# Fitting an antibody to a carrier domain

Our target is a carrier domain-containing protein, and the sequence we are working with may be just one domain of it.

Target sequence: MKDKVEGIIFAAVDGLSHVLAQPVDCTAGSETALFGAEGQLDSMSLVSLIVSVEEAVEEAFGVAIVLASEKAMSARRSPFASVASLTEHVVTLIGEHAHA

The site centres on a helix running through S43, M44, V47, V51 and E54. A loop from F35 to D42 leads into it, and on another flank lie A68, E70 and M73.

Our binder is an antibody Fv, with a heavy chain (HC) and a light chain (LC).

Starting design: VH: QVQLQESGPGLVKPSETLSLTCTVSGSSLTKFILHWVRQPPGKGLEGLGVIIGGGFKAYNSALMSRVTISKDNSKSQVSLKMSSLTAADTAVYYCARFGVSQDHIVWGQGTTVTVSS VL: DIQMTQSPSSLSASLGDRVTISCSASQGINSSLNWYQQKPDGTVKLLIYYANKLHSGVPSRFSGSGSGTDYTLTISSLQPEDIATYYCQQWNLFPQTFGGGTKLEIK

Modelled complex:
Amino acid sequence: MKDKVEGIIFAAVDGLSHVLAQPVDCTAGSETALFGAEGQLDSMSLVSLIVSVEEAVEEAFGVAIVLASEKAMSARRSPFASVASLTEHVVTLIGEHAHA
Amino acid sequence: QVQLQESGPGLVKPSETLSLTCTVSGSSLTKFILHWVRQPPGKGLEGLGVIIGGGFKAYNSALMSRVTISKDNSKSQVSLKMSSLTAADTAVYYCARFGVSQDHIVWGQGTTVTVSS
Amino acid sequence: DIQMTQSPSSLSASLGDRVTISCSASQGINSSLNWYQQKPDGTVKLLIYYANKLHSGVPSRFSGSGSGTDYTLTISSLQPEDIATYYCQQWNLFPQTFGGGTKLEIK
């Protein structure tokens, strides 16, 4: 599951290249910075990424998740900071949906 | 094209809660950022917060304890609630929509709110 | 929140003058910055997006420049209809924040 989710996130990040001033540099792999003070995305690109990942997760796993809750966006450790943190966040949300 | 219209009360008493609605026509809310902005008389623009199509919200840190933004995608409406009003909250309140393309930013005409006893 | 510091707060200039307005962010904003014009009647219009891209229908005398933390709006030849207050706004991080404004008047 984790590897499939990470693949979804990388594909969604790659899909942003046409709306960004610069493509996201993914050479850091799972540690690729996404959103935040050191992130490569602006707020509009983050919105596009969120929509793409939510859609792909529903297609792949049959579950509708909400990535950008108030709790998620206000946390000291933002789930949107890196590919790794977003992967963990998505995996957690899929697991919570399975137990609801 | 895309139009935004703010609506709500013109006069509210101190300590009460302000409720404003922004109605968006000509577009869905799903991929856009909707922004609430105010301008007190003779002062600059102050962002209050934003909501995105998936439901995420981000608030001005100075106001976040008193402000709630919500949306209703089926009615194409975004709402602002602000509690514990004081005279300092007297302002023109605007909604603005940011599109996926930054050249599609739309502002509402604004609605004047006066907070007075 | 990213603080946006705009200068000057007010400016008087003559018709035909070249006018510059500065906007400084408390951290890098990746050129994710807009310039707005607010007319005296309160109407707000987008002038420049992505720091340097001219919005459709905006006269070519308006231009934007800058990168990182420092940005500039330029009016190459001031016209009477340019009497307005000008605001910068960053949209790199949430919440989006505005500069304090620059009120532009004609001498």
């Amino acid at each position: 599951m984790k590897d499939k989710v990470e693949g979804i996130i990388f594909a969604a990040v790659d899909g942003l290249s046409h709306v960004l001033a610069q493509p996201v540099d993914c050479t850091a792999g799972s540690e690729t910075a996404l959103f935040g003070a050191e992130g490569q995305l602006d707020s509009m690109s983050l919105v596009s990424l969120i929509v793409s990942v939510e859609e792909a997760v529903e297609e792949a796993f049959g579950v509708a998740i909400v990535l950008a809750s108030e709790k998620a966006m206000s946390a000291r450790r933002s789930p949107f900071a890196s590919v790794a943190s977003l992967t963990e966040h998505v995996v957690t949300l899929i697991g919570e949906h399975a137990h609801a | 094209q895309v139009q935004l219209q703010e609506s709500g009360p013109g006069l509210v008493k101190p300590s009460e809660t302000l409720s404003l609605t922004c109605t968006v026509s000509g577009s869905s809310l799903t991929k856009f950022i909707l922004h609430w902005v105010r301008q007190p008389p003779g002062k600059g623009l102050e962002g209050l917060g934003v909501i995105i199509g998936g439901g995420f919200k981000a608030y001005n840190s100075a106001l976040m304890s008193r402000v709630t933004i919500s949306k209703d995608n089926s009615k194409s409406q975004v709402s602002l609630k602000m509690s514990s009003l004081t005279a300092a909250d007297t302002a023109v309140y605007y909604c603005a929509r940011f599109g996926v393309s930054q050249d599609h930013i739309v502002w509402g005409q604004g609605t004047t709110v006066t907070v007075s006893s | 929140d990213i603080q946006m510091t705009q200068s000057p707060s007010s400016l008087s200039a003559s018709l035909g003058d070249r006018v510059t307005i500065s906007c400084s962010a408390s951290q890098g904003i990746n050129s994710s910055l807009n310039w707005y014009q607010q007319k005296p009647d309160g109407t707000v219009k987008l002038l420049i997006y992505y720091a340097n891209k001219l919005h459709s229908g905006v006269p070519s005398r308006f231009s934007g420049s800058g990168s990182g933390t420092d940005y500039t709006l330029t009016i190459s030849s001031l016209q009477p209809e340019d009497i307005a207050t000008y605001y910068c706004q960053q949209w790199n991080l949430f919440p989006q924040t505005f500069g304090g404004g620059t009120k532009l008047e004609i001498k």

Binder residues always carry HC or LC, and all others belong to the target. Numbering is sequential along each chain. Every structure and outcome you will meet is computed, not measured. Each candidate adds one mutation to the current lead, our best design so far, and is judged against it.

## The heavy chain and the central helix

We begin in CDR-H2. Should we make HC I52D, recognition of the target is predicted to deteriorate. The isoleucine rests against V47, and with aspartate the complex can no longer be placed reliably. A charged group is probably a poor partner for that hydrocarbon surface.

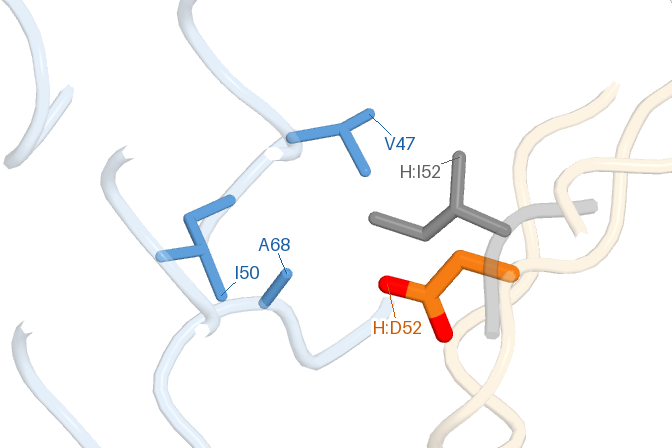
HC I52D laid onto the earlier design's pose near V47, I50 and A68, with the old side chain gray, the new one orange and target residues blue. These views use one predicted model apiece and draw its polar contacts as dashes; a bond that most other predictions lack is treated as absent in the text.

If we apply HC T30M, in CDR-H1, predicted binding goes down. The threonine only grazes V51, and the methionine candidate has no dependable binding arrangement. So slight a contact does not explain the loss.

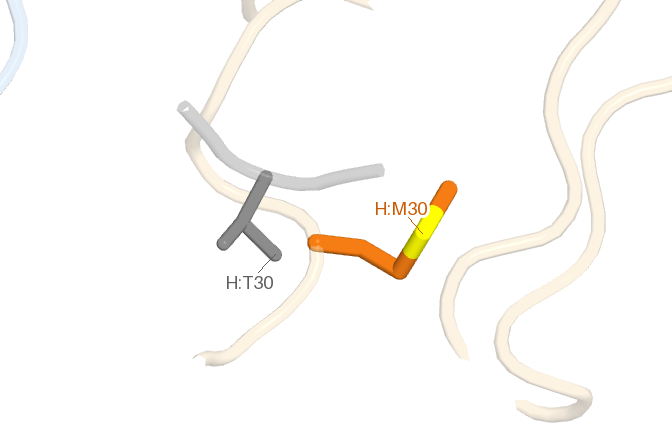
HC T30M, with no target residue close enough to be drawn.

## The flanks of the site

Over in CDR-L3, binding under LC L93R is predicted to be preserved. Leucine lies against F35 and G36. Arginine keeps the F35 contact and hydrogen bonds to the backbone of G36 and L41, while HC F56 loses its packing against A68. Gains and losses may cancel, and we keep leucine.

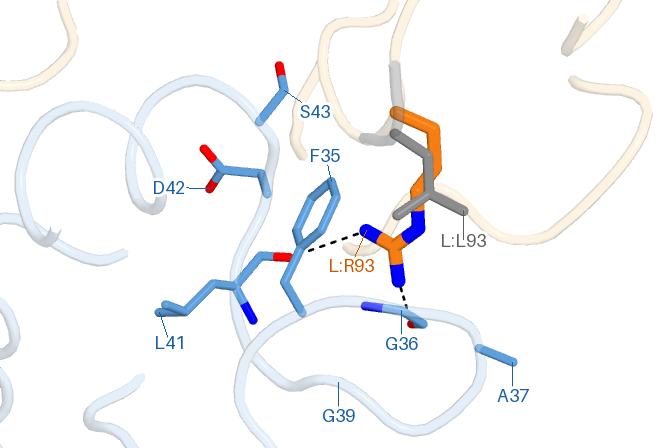
LC L93R beside F35, G36 and L41.

For HC K57M, in CDR-H2, the forecast is a neutral change. Lysine and methionine both lean on E70, which suggests that the positive charge adds little in this lead. Lysine stays.

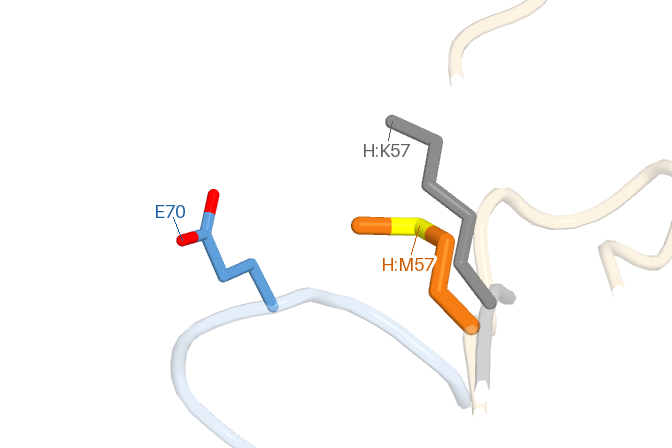
HC K57M next to E70.

One position back, the HC F56E candidate is predicted to bind far less tightly than the current lead. Phenylalanine sits against A68 and M73 and shares a backbone hydrogen bond with A68. With glutamate, the placement becomes uncertain. A negative charge plausibly sits badly on this nonpolar patch, especially with E70 nearby.

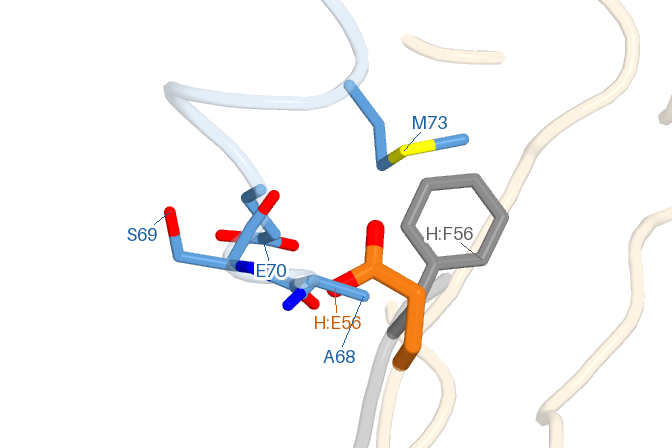
HC F56E laid onto the earlier design's pose near A68, E70 and M73.

## CDR-L3 around S43

Should we make LC N92Y, predicted recognition improves. Asparagine contributes just a backbone hydrogen bond to S43. Tyrosine keeps it, lays its ring against D42 and hydrogen bonds to the backbone of G36 and G39. HC Q102 also comes up against M44. The longer side chain appears to bring a hydroxyl within reach of the loop's exposed backbone. This becomes the current lead.

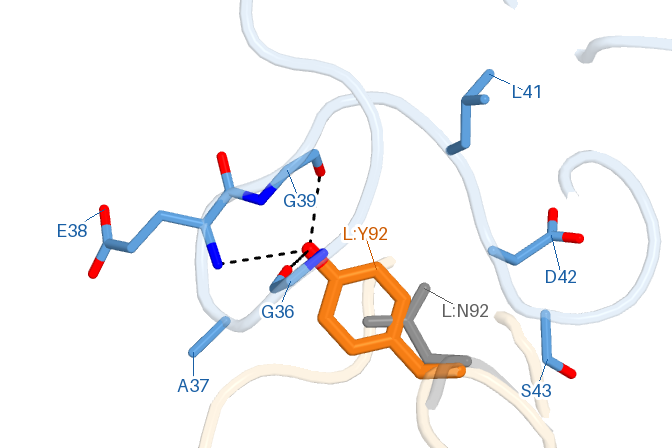
LC N92Y with G36, G39, D42 and S43.

If we apply LC W91R next door, predicted binding drops steeply. Tryptophan presses against D42 and M44 while its backbone hydrogen bonds to S43. You might expect arginine to pair with D42, but no trustworthy complex emerges. A flexible, charged chain probably cannot replace a ring against M44.

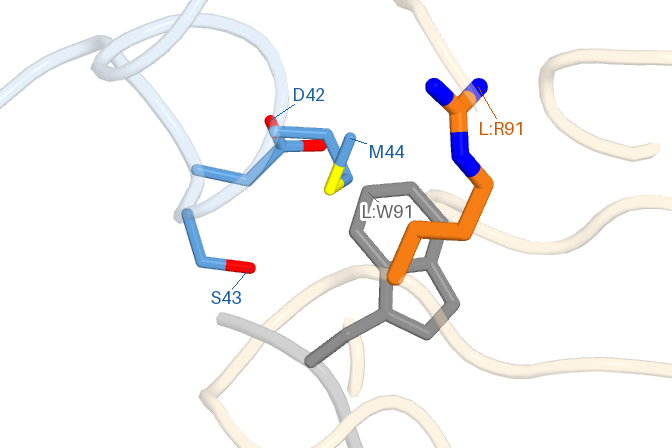
LC W91R near D42, S43 and M44.

Under LC F94Y, predicted binding is severely impaired. Phenylalanine nestles against F35 and S43, and adding just a hydroxyl leaves the binder's position unresolved. Perhaps there is no room for that group, or no partner for it once buried, though we have no reliable structure to check.

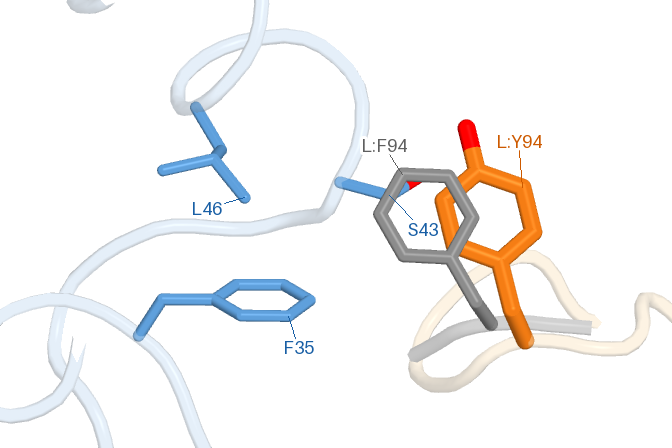
LC F94Y laid onto the earlier design's pose near F35, S43 and L46.

## Along the helix from M44 to E54

For HC F32Y, in CDR-H1, the prediction is essentially no change. Phenylalanine has no steady target contact, and tyrosine only brushes V47. HC I33 picks up S43, and HC V100 replaces HC Q102 against M44. This position seems peripheral, and we keep phenylalanine.

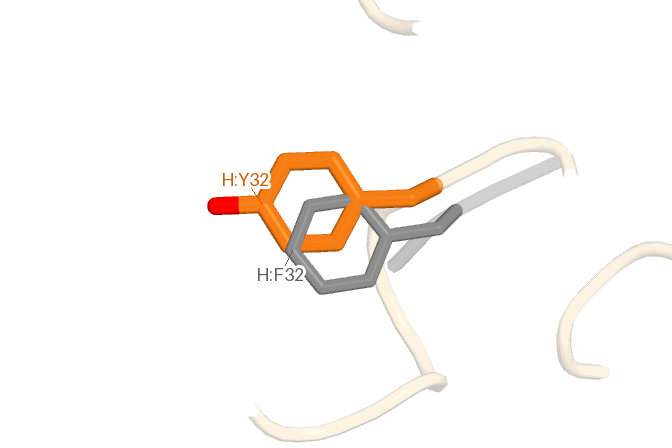
HC F32Y, with no target residue near enough to appear.

The HC G53Y candidate, in CDR-H2, is predicted to bind more tightly than the current lead. Glycine makes no lasting contact, whereas tyrosine lies across V51 and E54 and hydrogen bonds to E54. Around it, HC K31 forms a salt bridge with E54, HC G55 makes a backbone hydrogen bond with A68, and HC K57 reaches M73. A ring with a polar tip seems to suit this partly oily, partly charged stretch. We carry it forward.

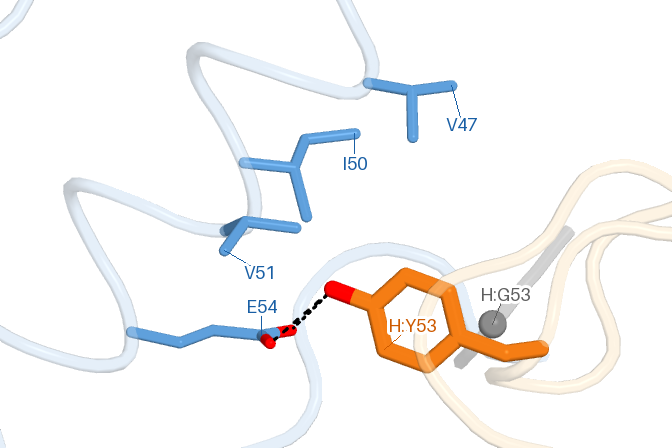
HC G53Y beside V47, V51 and E54.

Should we make HC I33T, in CDR-H1, predicted recognition deteriorates sharply. Isoleucine covers M44 and V47, but the smaller, more polar threonine hardly reaches V47. Although HC V100 gains M44, HC F56 lets go of A68 and HC K57 of M73. That suggests this nonpolar contact helps seat the neighbouring loop too.

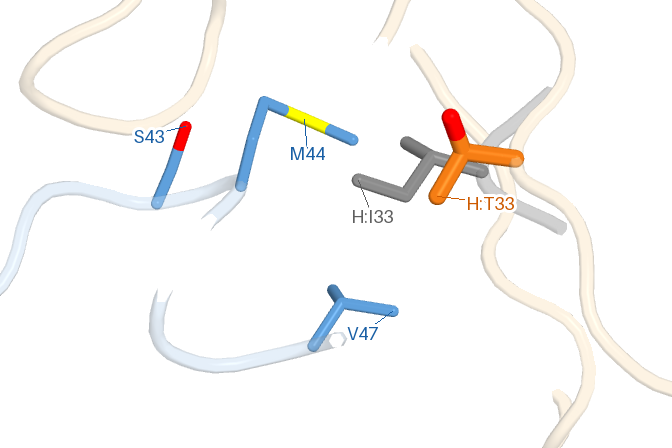
HC I33T with S43, M44 and V47.

## The F35 loop and the A68 patch

If we apply LC L93I, predicted binding falls. Isoleucine still meets F35 but misses G36. Both leucine and arginine reach G36, so branching close to the backbone may be the wrong shape for following this loop.

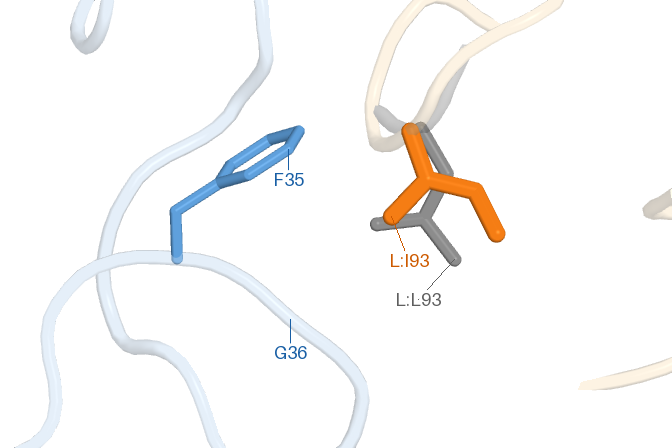
LC L93I beside F35 and G36.

Under HC F56A, predicted binding is preserved. Alanine gives up the ring's contact with F80 but keeps A68, M73 and the backbone hydrogen bond. Elsewhere, HC K57 loses M73 and LC L93 gains A37. Think back to glutamate here: its charge now looks a likelier culprit than the missing ring. The lead retains phenylalanine.

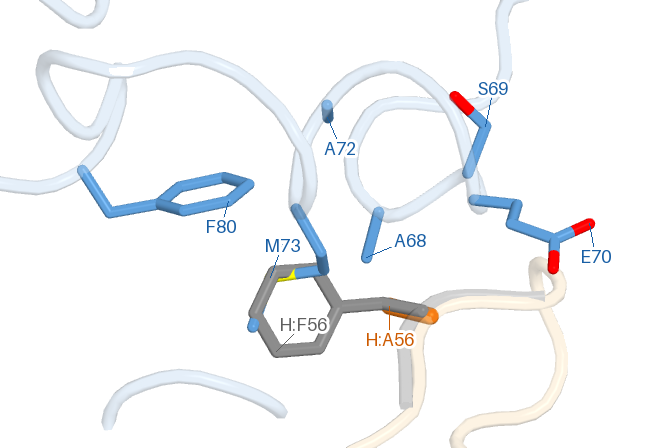
HC F56A near A68, M73 and F80.

## Around D42 and M44

For LC W91F, the forecast is an improvement. Phenylalanine keeps tryptophan's contacts with D42 and M44 and its backbone hydrogen bonds to S43. The new contacts come from neighbours: LC S32 and LC Y50 close in on D42, and the serine hydrogen bonds to it. The smaller ring may let the light chain settle nearer. This is now the current lead.

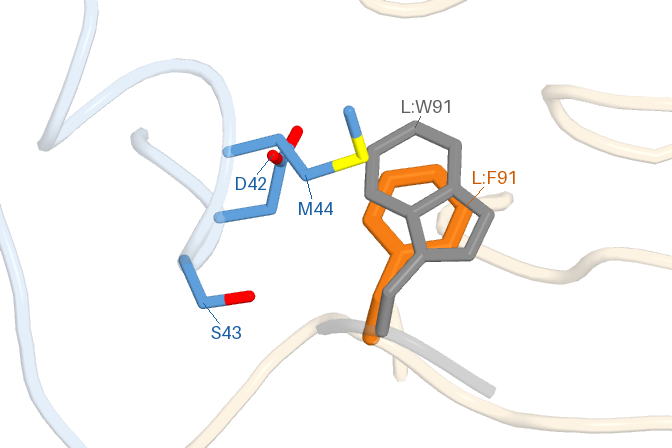
LC W91F with D42, S43 and M44.

At the same position, the LC F91H candidate is predicted to bind less tightly than that lead. Histidine holds on to S43 and M44 and trades packing against D42 for a hydrogen bond, while HC K57 slips off M73. Together with the arginine result, this suggests that a nonpolar ring matters more here than a polar partner for D42.

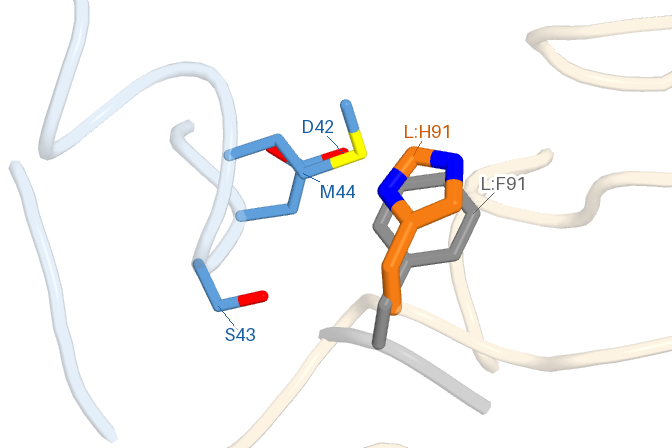
LC F91H with D42, S43 and M44.

Should we make LC Q96W, at the end of CDR-L3, predicted recognition is about unaltered. Tryptophan hydrogen bonds to S43, as glutamine does, and also touches M44, while HC I52 gains A68. The contacts do not tell us why these additions bring no benefit. Glutamine stays.

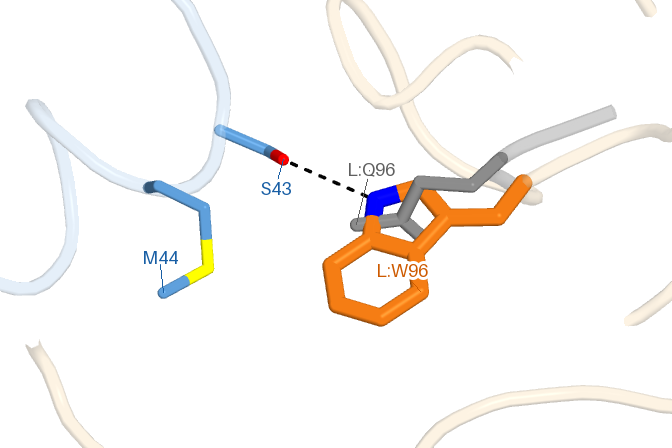
LC Q96W beside S43 and M44.

If we apply HC Q102T, in CDR-H3, predicted binding stays flat. Both side chains rest against M44, so length seems to matter little, and the lead is unchanged.

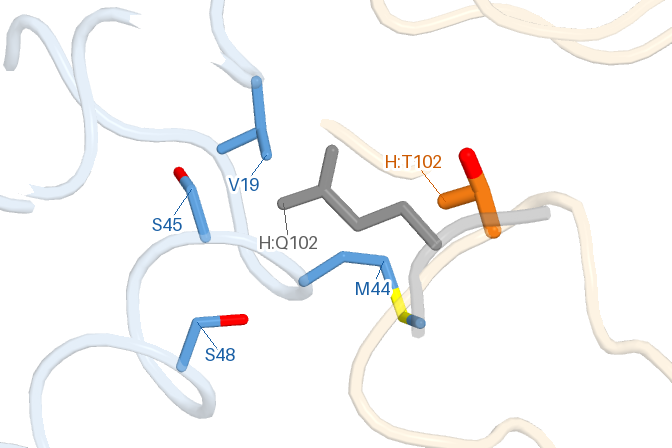
HC Q102T near V19, M44, S45 and S48.

## The whole interface

Our best design combines HC G53Y with LC W91F/N92Y. It is predicted to bind far better than the starting antibody, and its interface is modelled with confidence.

Final design: VH: QVQLQESGPGLVKPSETLSLTCTVSGSSLTKFILHWVRQPPGKGLEGLGVIIYGGFKAYNSALMSRVTISKDNSKSQVSLKMSSLTAADTAVYYCARFGVSQDHIVWGQGTTVTVSS VL: DIQMTQSPSSLSASLGDRVTISCSASQGINSSLNWYQQKPDGTVKLLIYYANKLHSGVPSRFSGSGSGTDYTLTISSLQPEDIATYYCQQFYLFPQTFGGGTKLEIK

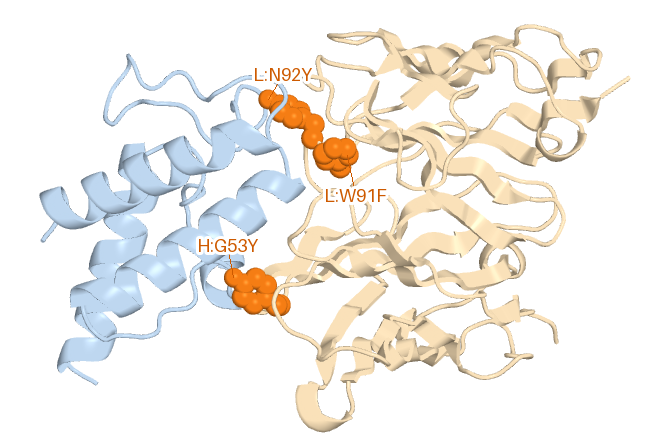
The final complex, with the target pale blue, the binder pale orange and the side chains that differ from the start as orange spheres.

So what does this target want? At the centre, the predictions favor nonpolar cover for M44 and V47, supplied by HC I33 and HC I52. HC F98 also lies against M44, though we never vary it. Further along the helix, they favor tyrosine at HC 53, with its ring on V51 and a hydrogen bond to E54.

Around D42 and S43, they favor a CDR-L3 that hydrogen bonds through its backbone and presents well-fitted rings: phenylalanine at LC 91 and LC 94, and tyrosine at LC 92 to reach the backbone of G36 and G39. LC 93 does best with a side chain that reaches both F35 and G36. HC 56 can be large or small, provided, it seems, that it stays nonpolar. HC 32, HC 57, HC 102 and LC 96 each tolerate the one alternative tried.

The predictions argue against acids at HC 52 and HC 56, a small polar residue at HC 33, and arginine or histidine at LC 91. They also disfavor tyrosine at LC 94, isoleucine at LC 93 and, for unclear reasons, methionine at HC 30. Overall, they favor keeping the nonpolar contacts snug and placing hydroxyls where the target offers them a partner.